# Antibody Fv design against PqqD

The target was coenzyme PQQ synthesis protein D (PqqD) from Actinomycetes, or possibly one domain of it.

Target sequence: MTFALSPDVSITDVGDGMVLLDERGGRYFQLNETGALVLRRVLAGVAVDAVVAELRDRHPDAAGRVADDVSGIIDSLCAAEVVVR

Starting Fv: VH: EVQLQESGPSLVKPSQTLSLTCSVTGDSITSYLWSWIRKFPGNKLEYMGYINYSGSTEYHPSLKSRISITRDTSKNQYYLQLNSVTTEDTATYYCASYLPFVWGAGTTVTVSS VL: DIVLTQSPATLSVTPGDSVSLSCRASQSVVDDLHWYQQKSHESPRLLIKYASRLASGIPSRFSGSGSGTDFTLSINSVETEDFGMYFCQQFFNILSTFGGGTKLEIK

Predicted starting complex, target first:
Amino acid sequence: MTFALSPDVSITDVGDGMVLLDERGGRYFQLNETGALVLRRVLAGVAVDAVVAELRDRHPDAAGRVADDVSGIIDSLCAAEVVVR
Amino acid sequence: EVQLQESGPSLVKPSQTLSLTCSVTGDSITSYLWSWIRKFPGNKLEYMGYINYSGSTEYHPSLKSRISITRDTSKNQYYLQLNSVTTEDTATYYCASYLPFVWGAGTTVTVSS
Amino acid sequence: DIVLTQSPATLSVTPGDSVSLSCRASQSVVDDLHWYQQKSHESPRLLIKYASRLASGIPSRFSGSGSGTDFTLSINSVETEDFGMYFCQQFFNILSTFGGGTKLEIK
């Protein structure tokens, strides 16, 4: 599955996360470090299973929650029309 | 366990195309990101580019006009082509993965008449 | 591009000394900074991943610290097998970059 940033959305790295500006809708979205990582990887074409593996490697303590968290982040970005399939 | 092995010629003439193969075992090349990296005489490392799970590529800006990274998923191999080489392309070439962080043994390529 | 600047370029020490090597990024890479050792005629060996996590099989005398733009690799009580080149690498962007390296040599 391939993901792309919506045409009128811009990204600014802020601290450990990022801010997404939807210029048509006039909305801001803030991503924490984990959300920013997920977005950067999926836009670079990393498979979702590989993103989950990376986050489990980074956060062994949270490994059981990672797959659901990644799925939830992607679903939220798609629902906000920040990311399209 | 993932293992990577480079193969190809050790000597290439200027203006020709350098072609290298990376053979991957222990995992499918349709996972993760697969990279080419080179080390110049003088110990400088340059990240040349990668191919992702969908077959899309991204290249170092200085190489975009001359580089191609491709793959054959049925052989579990990916490839480097570098066109129009000069003596400045003399280096040790590595294939590498990102997560797992694994490097091949490297292959030295000399560009000389 | 994210530029990684390593210092010093060369560090001469006696076995048993403790040392620190620096890597500075031109912009924040958060913790996506990794350290490698490379000895002559070998491929790079991962020492530290994600700024501070010791890679599997690496002796505990190696440690990493830092986040954002300033990172340090520390070797407590250098052993003779530790001499060689040390590189930092960032994967904050998938199109990655490396530092220029620090040569650790015997005094």

The site was largely helical, mixing acidic residues (Asp13, Asp16, Glu33, Glu54, Asp57) with basic ones (Arg40, Arg41, Arg58) beside an uncharged stretch from Ala44 to Ala47. Antibody numbering here is sequential along each chain.

All structures and outcomes came from computation, and none was measured experimentally. Each variant was built on the baseline, the best design up to that point, and compared with it.

## Heavy-chain Tyr50Trp + light-chain Lys49Ala

Heavy-chain Tyr50 grazed target Ala44, while Lys49, a framework residue, formed a salt bridge with target Asp57. The pair yielded a much looser predicted binder. No reliable pose emerged; losing the salt bridge was a plausible cause, though the bulkier tryptophan could have contributed.

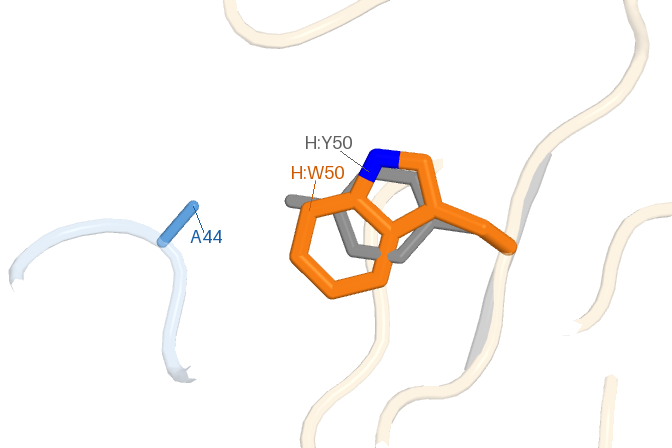
Heavy-chain Tyr50Trp near target Ala44, overlaid on the baseline pose, with the old side chain gray, the new one orange and the target blue. Only one of the repeated predictions is pictured each time, with dashes for its possible hydrogen bonds; some don't hold up in repeat predictions, and the text doesn't count them.

## Heavy-chain Tyr53Ala + light-chain Asp31Arg

Tyr53 (CDR-H2) hydrogen-bonded to the backbone of target Met1 and lay against Gly45, Val46 and Ala47. Asp31 (CDR-L1) paired with target Arg58 but sat near the like-charged Glu33. Predictions placed this variant above the baseline, and both mutations were kept. Ala53 only brushed Ala47, whereas Arg31 formed salt bridges with target Asp16 and Glu33. Turning repulsion into attraction probably helped, although neither mutation was tested alone.

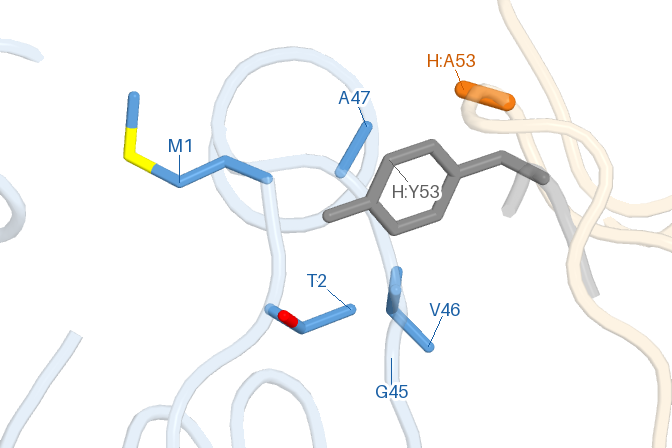
Heavy-chain Tyr53Ala with target Met1, Gly45, Val46 and Ala47.

## Light-chain Arg53Ile

Arg53 (CDR-L2) hydrogen-bonded to the backbones of target Asp57 and Arg58. Isoleucine improved predicted binding and joined the baseline. It made only light contact with Arg58, so the contacts did not explain the gain; removing a positive charge beside that arginine may have helped.

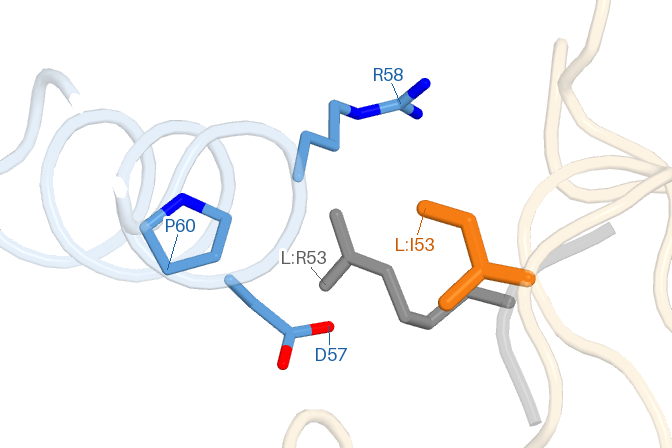
Light-chain Arg53Ile with target Asp57, Arg58 and Pro60.

## Light-chain Tyr50Thr

This CDR-L2 tyrosine hydrogen-bonded to target Asp57 and rested against Asp57 and Arg58. Threonine was predicted to reduce affinity sharply. The complex could not be modelled with confidence, probably because threonine was too short to supply either the ring's packing or its distant hydroxyl.

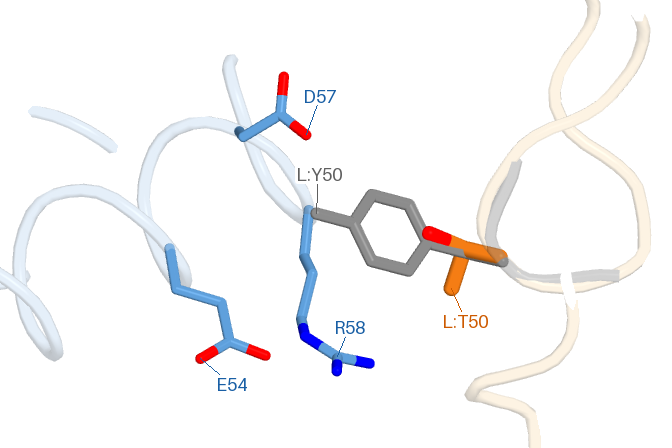
Light-chain Tyr50Thr overlaid on the baseline pose, with target Glu54, Asp57 and Arg58.

## Light-chain Phe92Gln

Phe92 (CDR-L3) leaned on target Arg40, and its backbone hydrogen-bonded to Arg40 and Arg41. The variant was expected to bind about as well as the baseline and was not kept. Gln92 retained the Arg40 packing and the Arg41 bond, suggesting that a ring was unnecessary. Light-chain Asp32 lost its Arg40 salt bridge and Phe91 its backbone bond to Arg41, at no evident cost.

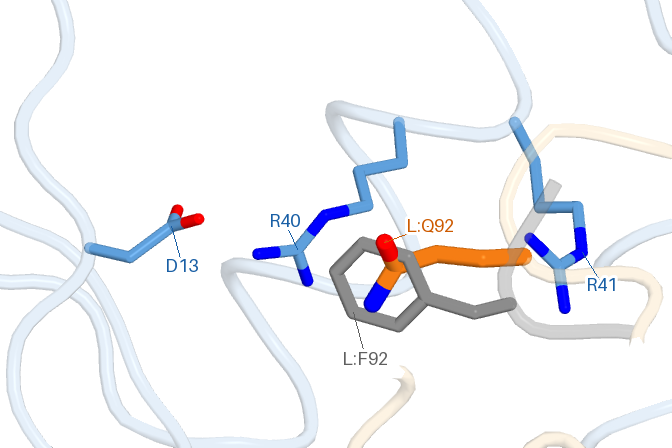
Light-chain Phe92Gln with target Asp13, Arg40 and Arg41.

## Heavy-chain Asn52Ser + light-chain Lys49Asn

Asn52 (CDR-H2) hydrogen-bonded to the backbone of target Gly45, and Lys49 paired with target Asp57. The mutations gave a far weaker predicted binder, with no dependable pose. Neutral asparagine could not form a salt bridge, which may have been the problem; the serine's share was unknown.

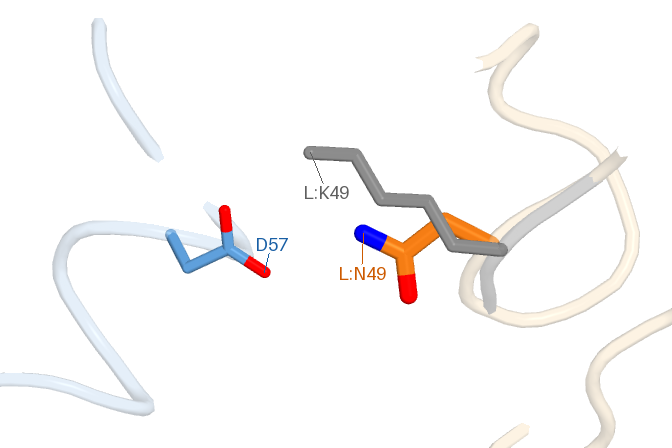
Light-chain Lys49Asn overlaid on the baseline pose, with target Asp57.

## Heavy-chain Tyr98Gly + light-chain Lys49Ser

Tyr98 (CDR-H3) hydrogen-bonded to target Arg41 and Glu54 and packed against the latter, while Lys49 held target Asp57. The calculations put this variant far below the baseline. Its placement was uncertain, perhaps because two polar anchors had been removed at once.

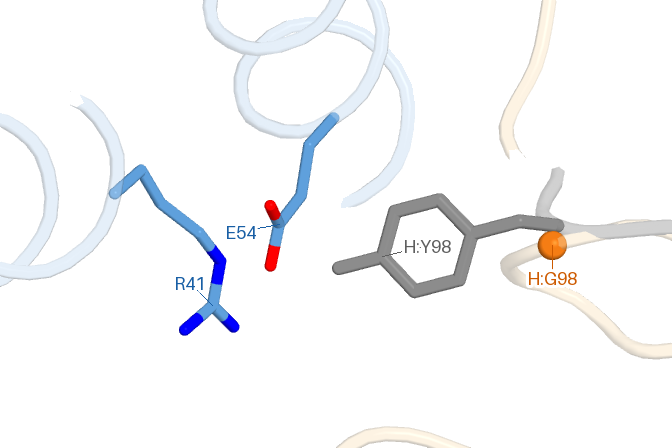
Heavy-chain Tyr98Gly overlaid on the baseline pose, with target Arg41 and Glu54.

## Heavy-chain Leu33Tyr + light-chain Ile94Trp

Leu33 (CDR-H1) skimmed target Val46, and Ile94 (CDR-L3) nestled against target Arg41 and Val46. These mutations greatly worsened modelled binding. Tyr33 packed against Val46, but Trp94 traded both of isoleucine's partners for Ala44. Two large rings may have crowded this patch.

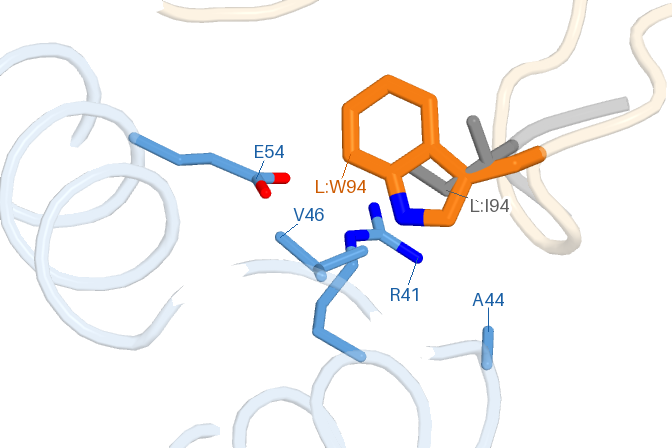
Light-chain Ile94Trp with target Arg41, Ala44, Val46 and Glu54.

## Light-chain Arg31Ile + Phe92Tyr

Arg31 bridged target Asp16 and Glu33, and Phe92 engaged target Arg40 and Arg41. Together the mutations were predicted to reduce affinity. Tyr92 kept the old contacts and added a hydrogen bond to target Asp13. Ile31 merely packed against target Arg58, and heavy-chain Leu99 lost its Asp57 contact. The missing salt bridges were the likeliest cause.

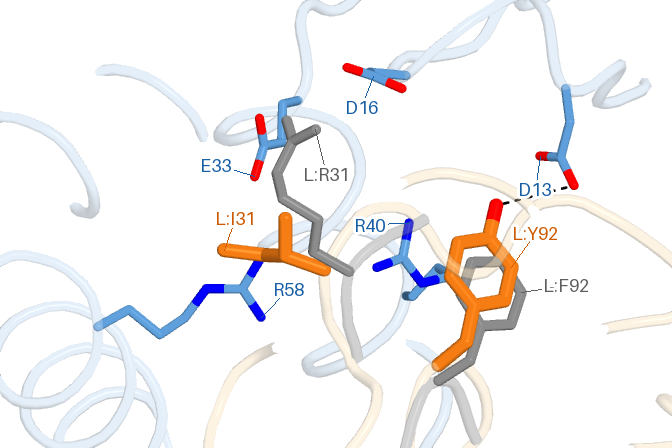
Light-chain Arg31Ile + Phe92Tyr with target Asp13, Asp16, Glu33, Arg40 and Arg58.

## Light-chain Asp32Tyr + Ile94Pro

Asp32 (CDR-L1) formed salt bridges with target Arg40 and Arg58, while Ile94 touched target Arg41 and Val46. This variant was expected to bind far less avidly than the baseline. No credible pose was found. Either losing the acid amid the arginines or constraining the loop with proline could have been responsible.

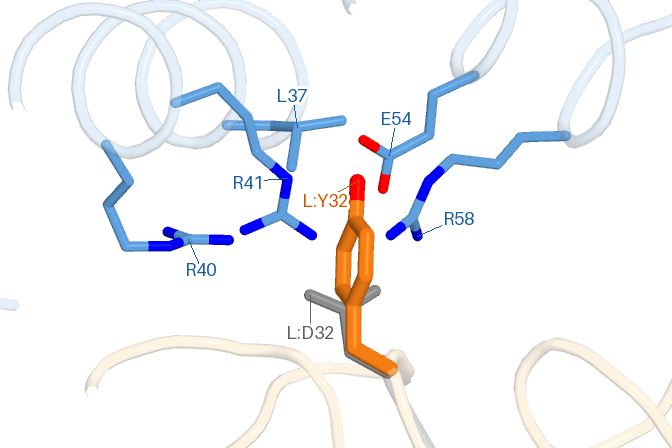
Light-chain Asp32Tyr overlaid on the baseline pose, with target Arg40, Arg41, Glu54 and Arg58.

## Light-chain Lys49Pro + Ile94Val

Lys49 paired with target Asp57, and Ile94 lay against target Arg41 and Val46. The result was a much looser predicted binder, with no settled pose. Proline removed the charge and may have distorted the framework, making it a likelier cause than the conservative valine.

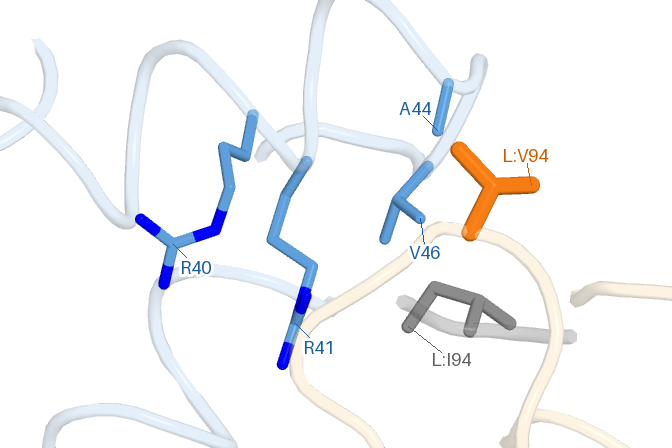
Light-chain Ile94Val overlaid on the baseline pose, with target Arg40, Arg41, Ala44 and Val46.

## Heavy-chain Tyr50Arg + light-chain Phe92Trp

Heavy-chain Tyr50 just reached target Ala44, and Phe92 contacted target Arg40 and Arg41. Predictions placed the variant level with the baseline, which stayed unchanged. Arg50 remained peripheral. Trp92 preserved the backbone bonds and added packing against target Asp13, while light-chain Ile94 lost its Arg41 contact. Position 92 probably tolerated substitution because it bonded through its backbone.

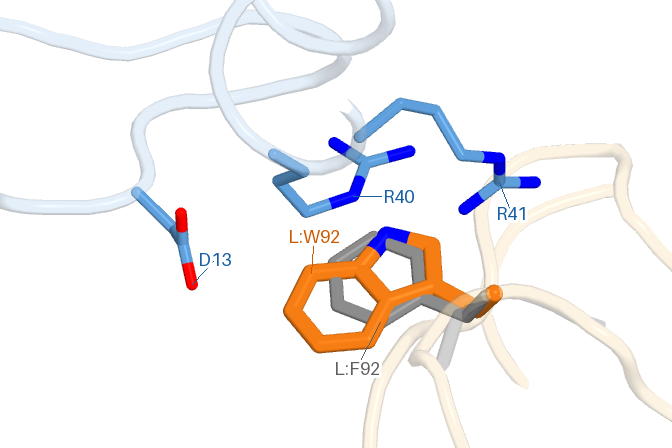
Light-chain Phe92Trp with target Asp13, Arg40 and Arg41.

## Heavy-chain Tyr32Asp + light-chain Tyr50Phe

Tyr32 (CDR-H1) had no consistent target contact, whereas light-chain Tyr50 hydrogen-bonded to target Asp57 and packed against it and Arg58. The pair markedly worsened computed binding. The new heavy-chain Asp32 grazed target Ala50. Phe50 packed against Glu54, Asp57 and Arg58 but lacked the hydrogen bond, which, as with threonine, pointed to the hydroxyl's importance. Heavy-chain Leu99 also lost Asp57, and light-chain Ile94 lost Val46.

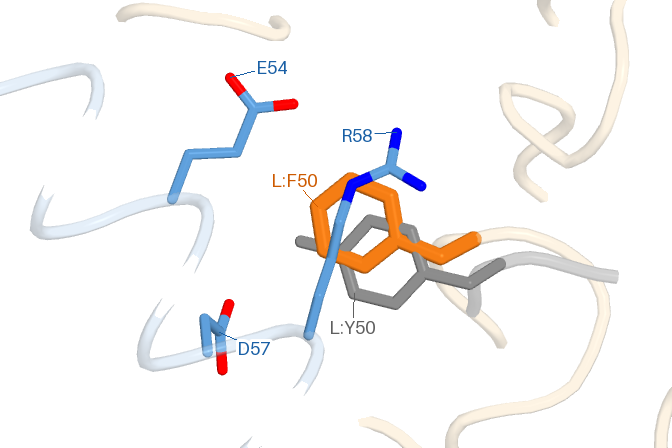
Light-chain Tyr50Phe with target Glu54, Asp57 and Arg58.

## Heavy-chain Tyr32Asp + Phe101Leu

Tyr32 made no lasting target contact, and Phe101 (CDR-H3) only brushed target Asp57. The pair was predicted to enhance affinity and became part of the baseline. Asp32 lightly touched target Ala50, and Leu101 had no steady partner, so the benefit was probably indirect.

Heavy-chain Ala53 gained a backbone hydrogen bond with target Gly45, heavy-chain Tyr98 reached Val46, and light-chain Tyr50 reached Glu54. Heavy-chain Leu99 lost Asp57, and light-chain Phe91 lost its Arg41 bond. Tyr32Asp being tolerated here further implicated Tyr50Phe in the previous variant.

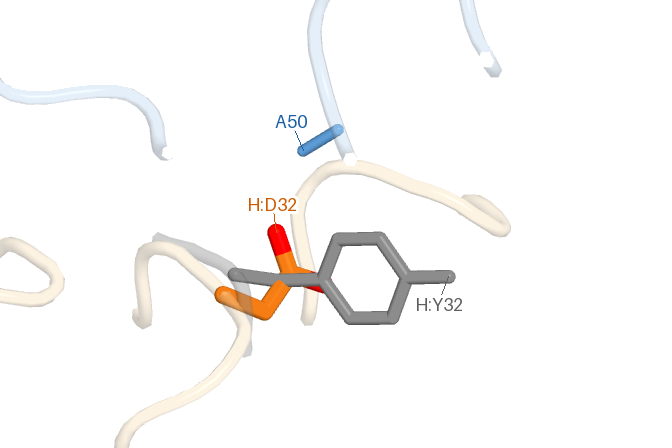
Heavy-chain Tyr32Asp near target Ala50, with the earlier binder overlaid on the new pose.

## Heavy-chain Leu33Ile + Leu99Tyr

Leu33 skimmed target Ala44 and Val46, and Leu99 (CDR-H3) sat against target Ala53 and Glu54. The variant was expected to bind about as well as the baseline and was not adopted. Ile33 packed against Val46 and Tyr99 added Asp57, but the backbone bond from heavy-chain Ala53 to Gly45 disappeared, possibly offsetting those gains.

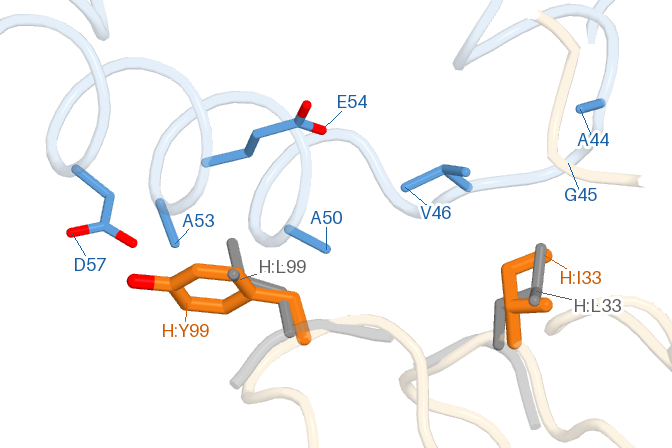
Heavy-chain Leu33Ile + Leu99Tyr with target Ala44, Val46, Ala53, Glu54 and Asp57.

## Heavy-chain Tyr98Trp + light-chain Val30Pro

Tyr98 hydrogen-bonded to target Arg41 and Glu54 and packed against Val46 and Glu54. Val30 (CDR-L1) touched target Asp16 and Glu33. The mutations yielded a far weaker predicted binder. Trp98 packed against Arg41 and Val46 without either hydrogen bond. Pro30 kept valine's contacts, but neighboring Arg31 lost both salt bridges, and the heavy-chain bond to Gly45 also went. These polar losses probably explained the drop.

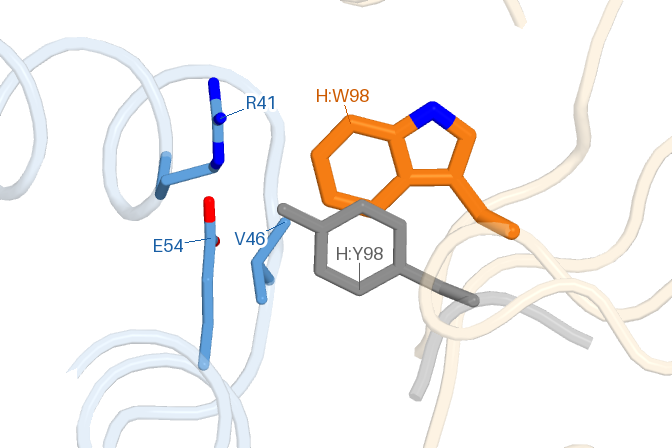
Heavy-chain Tyr98Trp with target Arg41, Val46 and Glu54.

## Light-chain Lys49Met

Lys49 both packed against target Asp57 and formed a salt bridge with it. Methionine was computed to fall far below the baseline. It retained the packing without the charge, and other contacts loosened, including light-chain Arg31 with target Asp16. This single mutation suggested that the charge was critical, consistent with every earlier Lys49 replacement.

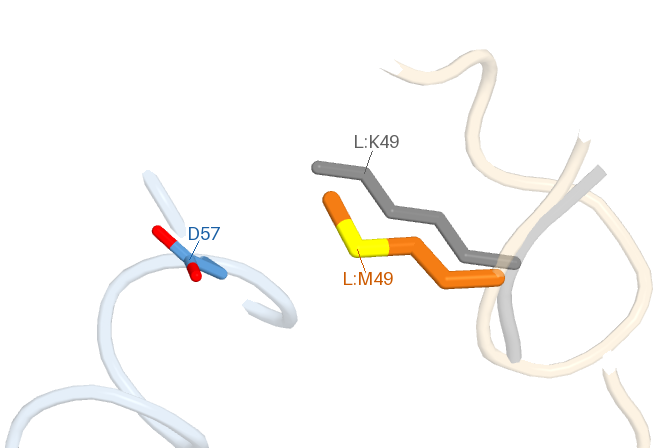
Light-chain Lys49Met with target Asp57.

## Final design and what the target favored

The best design carried heavy-chain Tyr32Asp + Tyr53Ala + Phe101Leu and light-chain Asp31Arg + Arg53Ile. Its interface was modelled with confidence, and its predicted binding was far better than that of the starting Fv.

Final Fv: VH: EVQLQESGPSLVKPSQTLSLTCSVTGDSITSDLWSWIRKFPGNKLEYMGYINASGSTEYHPSLKSRISITRDTSKNQYYLQLNSVTTEDTATYYCASYLPLVWGAGTTVTVSS VL: DIVLTQSPATLSVTPGDSVSLSCRASQSVVRDLHWYQQKSHESPRLLIKYASILASGIPSRFSGSGSGTDFTLSINSVETEDFGMYFCQQFFNILSTFGGGTKLEIK

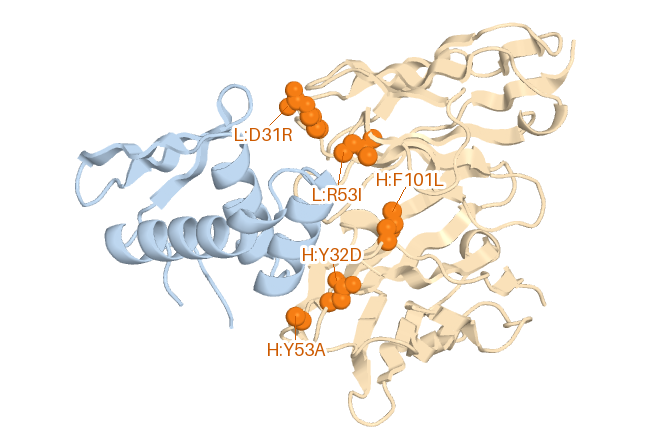
The final complex, with the target pale blue, the binder pale orange and the mutated side chains as orange spheres.

The predictions favored charges matched to each patch: light-chain Lys49 against target Asp57, Arg31 against Asp16 and Glu33, and Asp32 among Arg40, Arg41 and Arg58. They also favored tyrosines that both packed and hydrogen-bonded, at light-chain 50 (to Asp57) and heavy-chain 98 (to Arg41 and Glu54). The evidence was firmest for light-chain Lys49 and Tyr50, each of which was mutated alone.

At the uncharged stretch, the best model used CDR-H2 hydrogen bonds to the backbone of target Ala44 and Gly45, with light-chain Ile94 packing alongside. Isoleucine was preferred to arginine at light-chain 53, while light-chain 92 accepted glutamine or tryptophan. The predictions argued against neutralizing Lys49, replacing the anchoring tyrosines or adding large rings together at heavy-chain 33 and light-chain 94. Extra packing did not appear to compensate for losing the key polar contacts.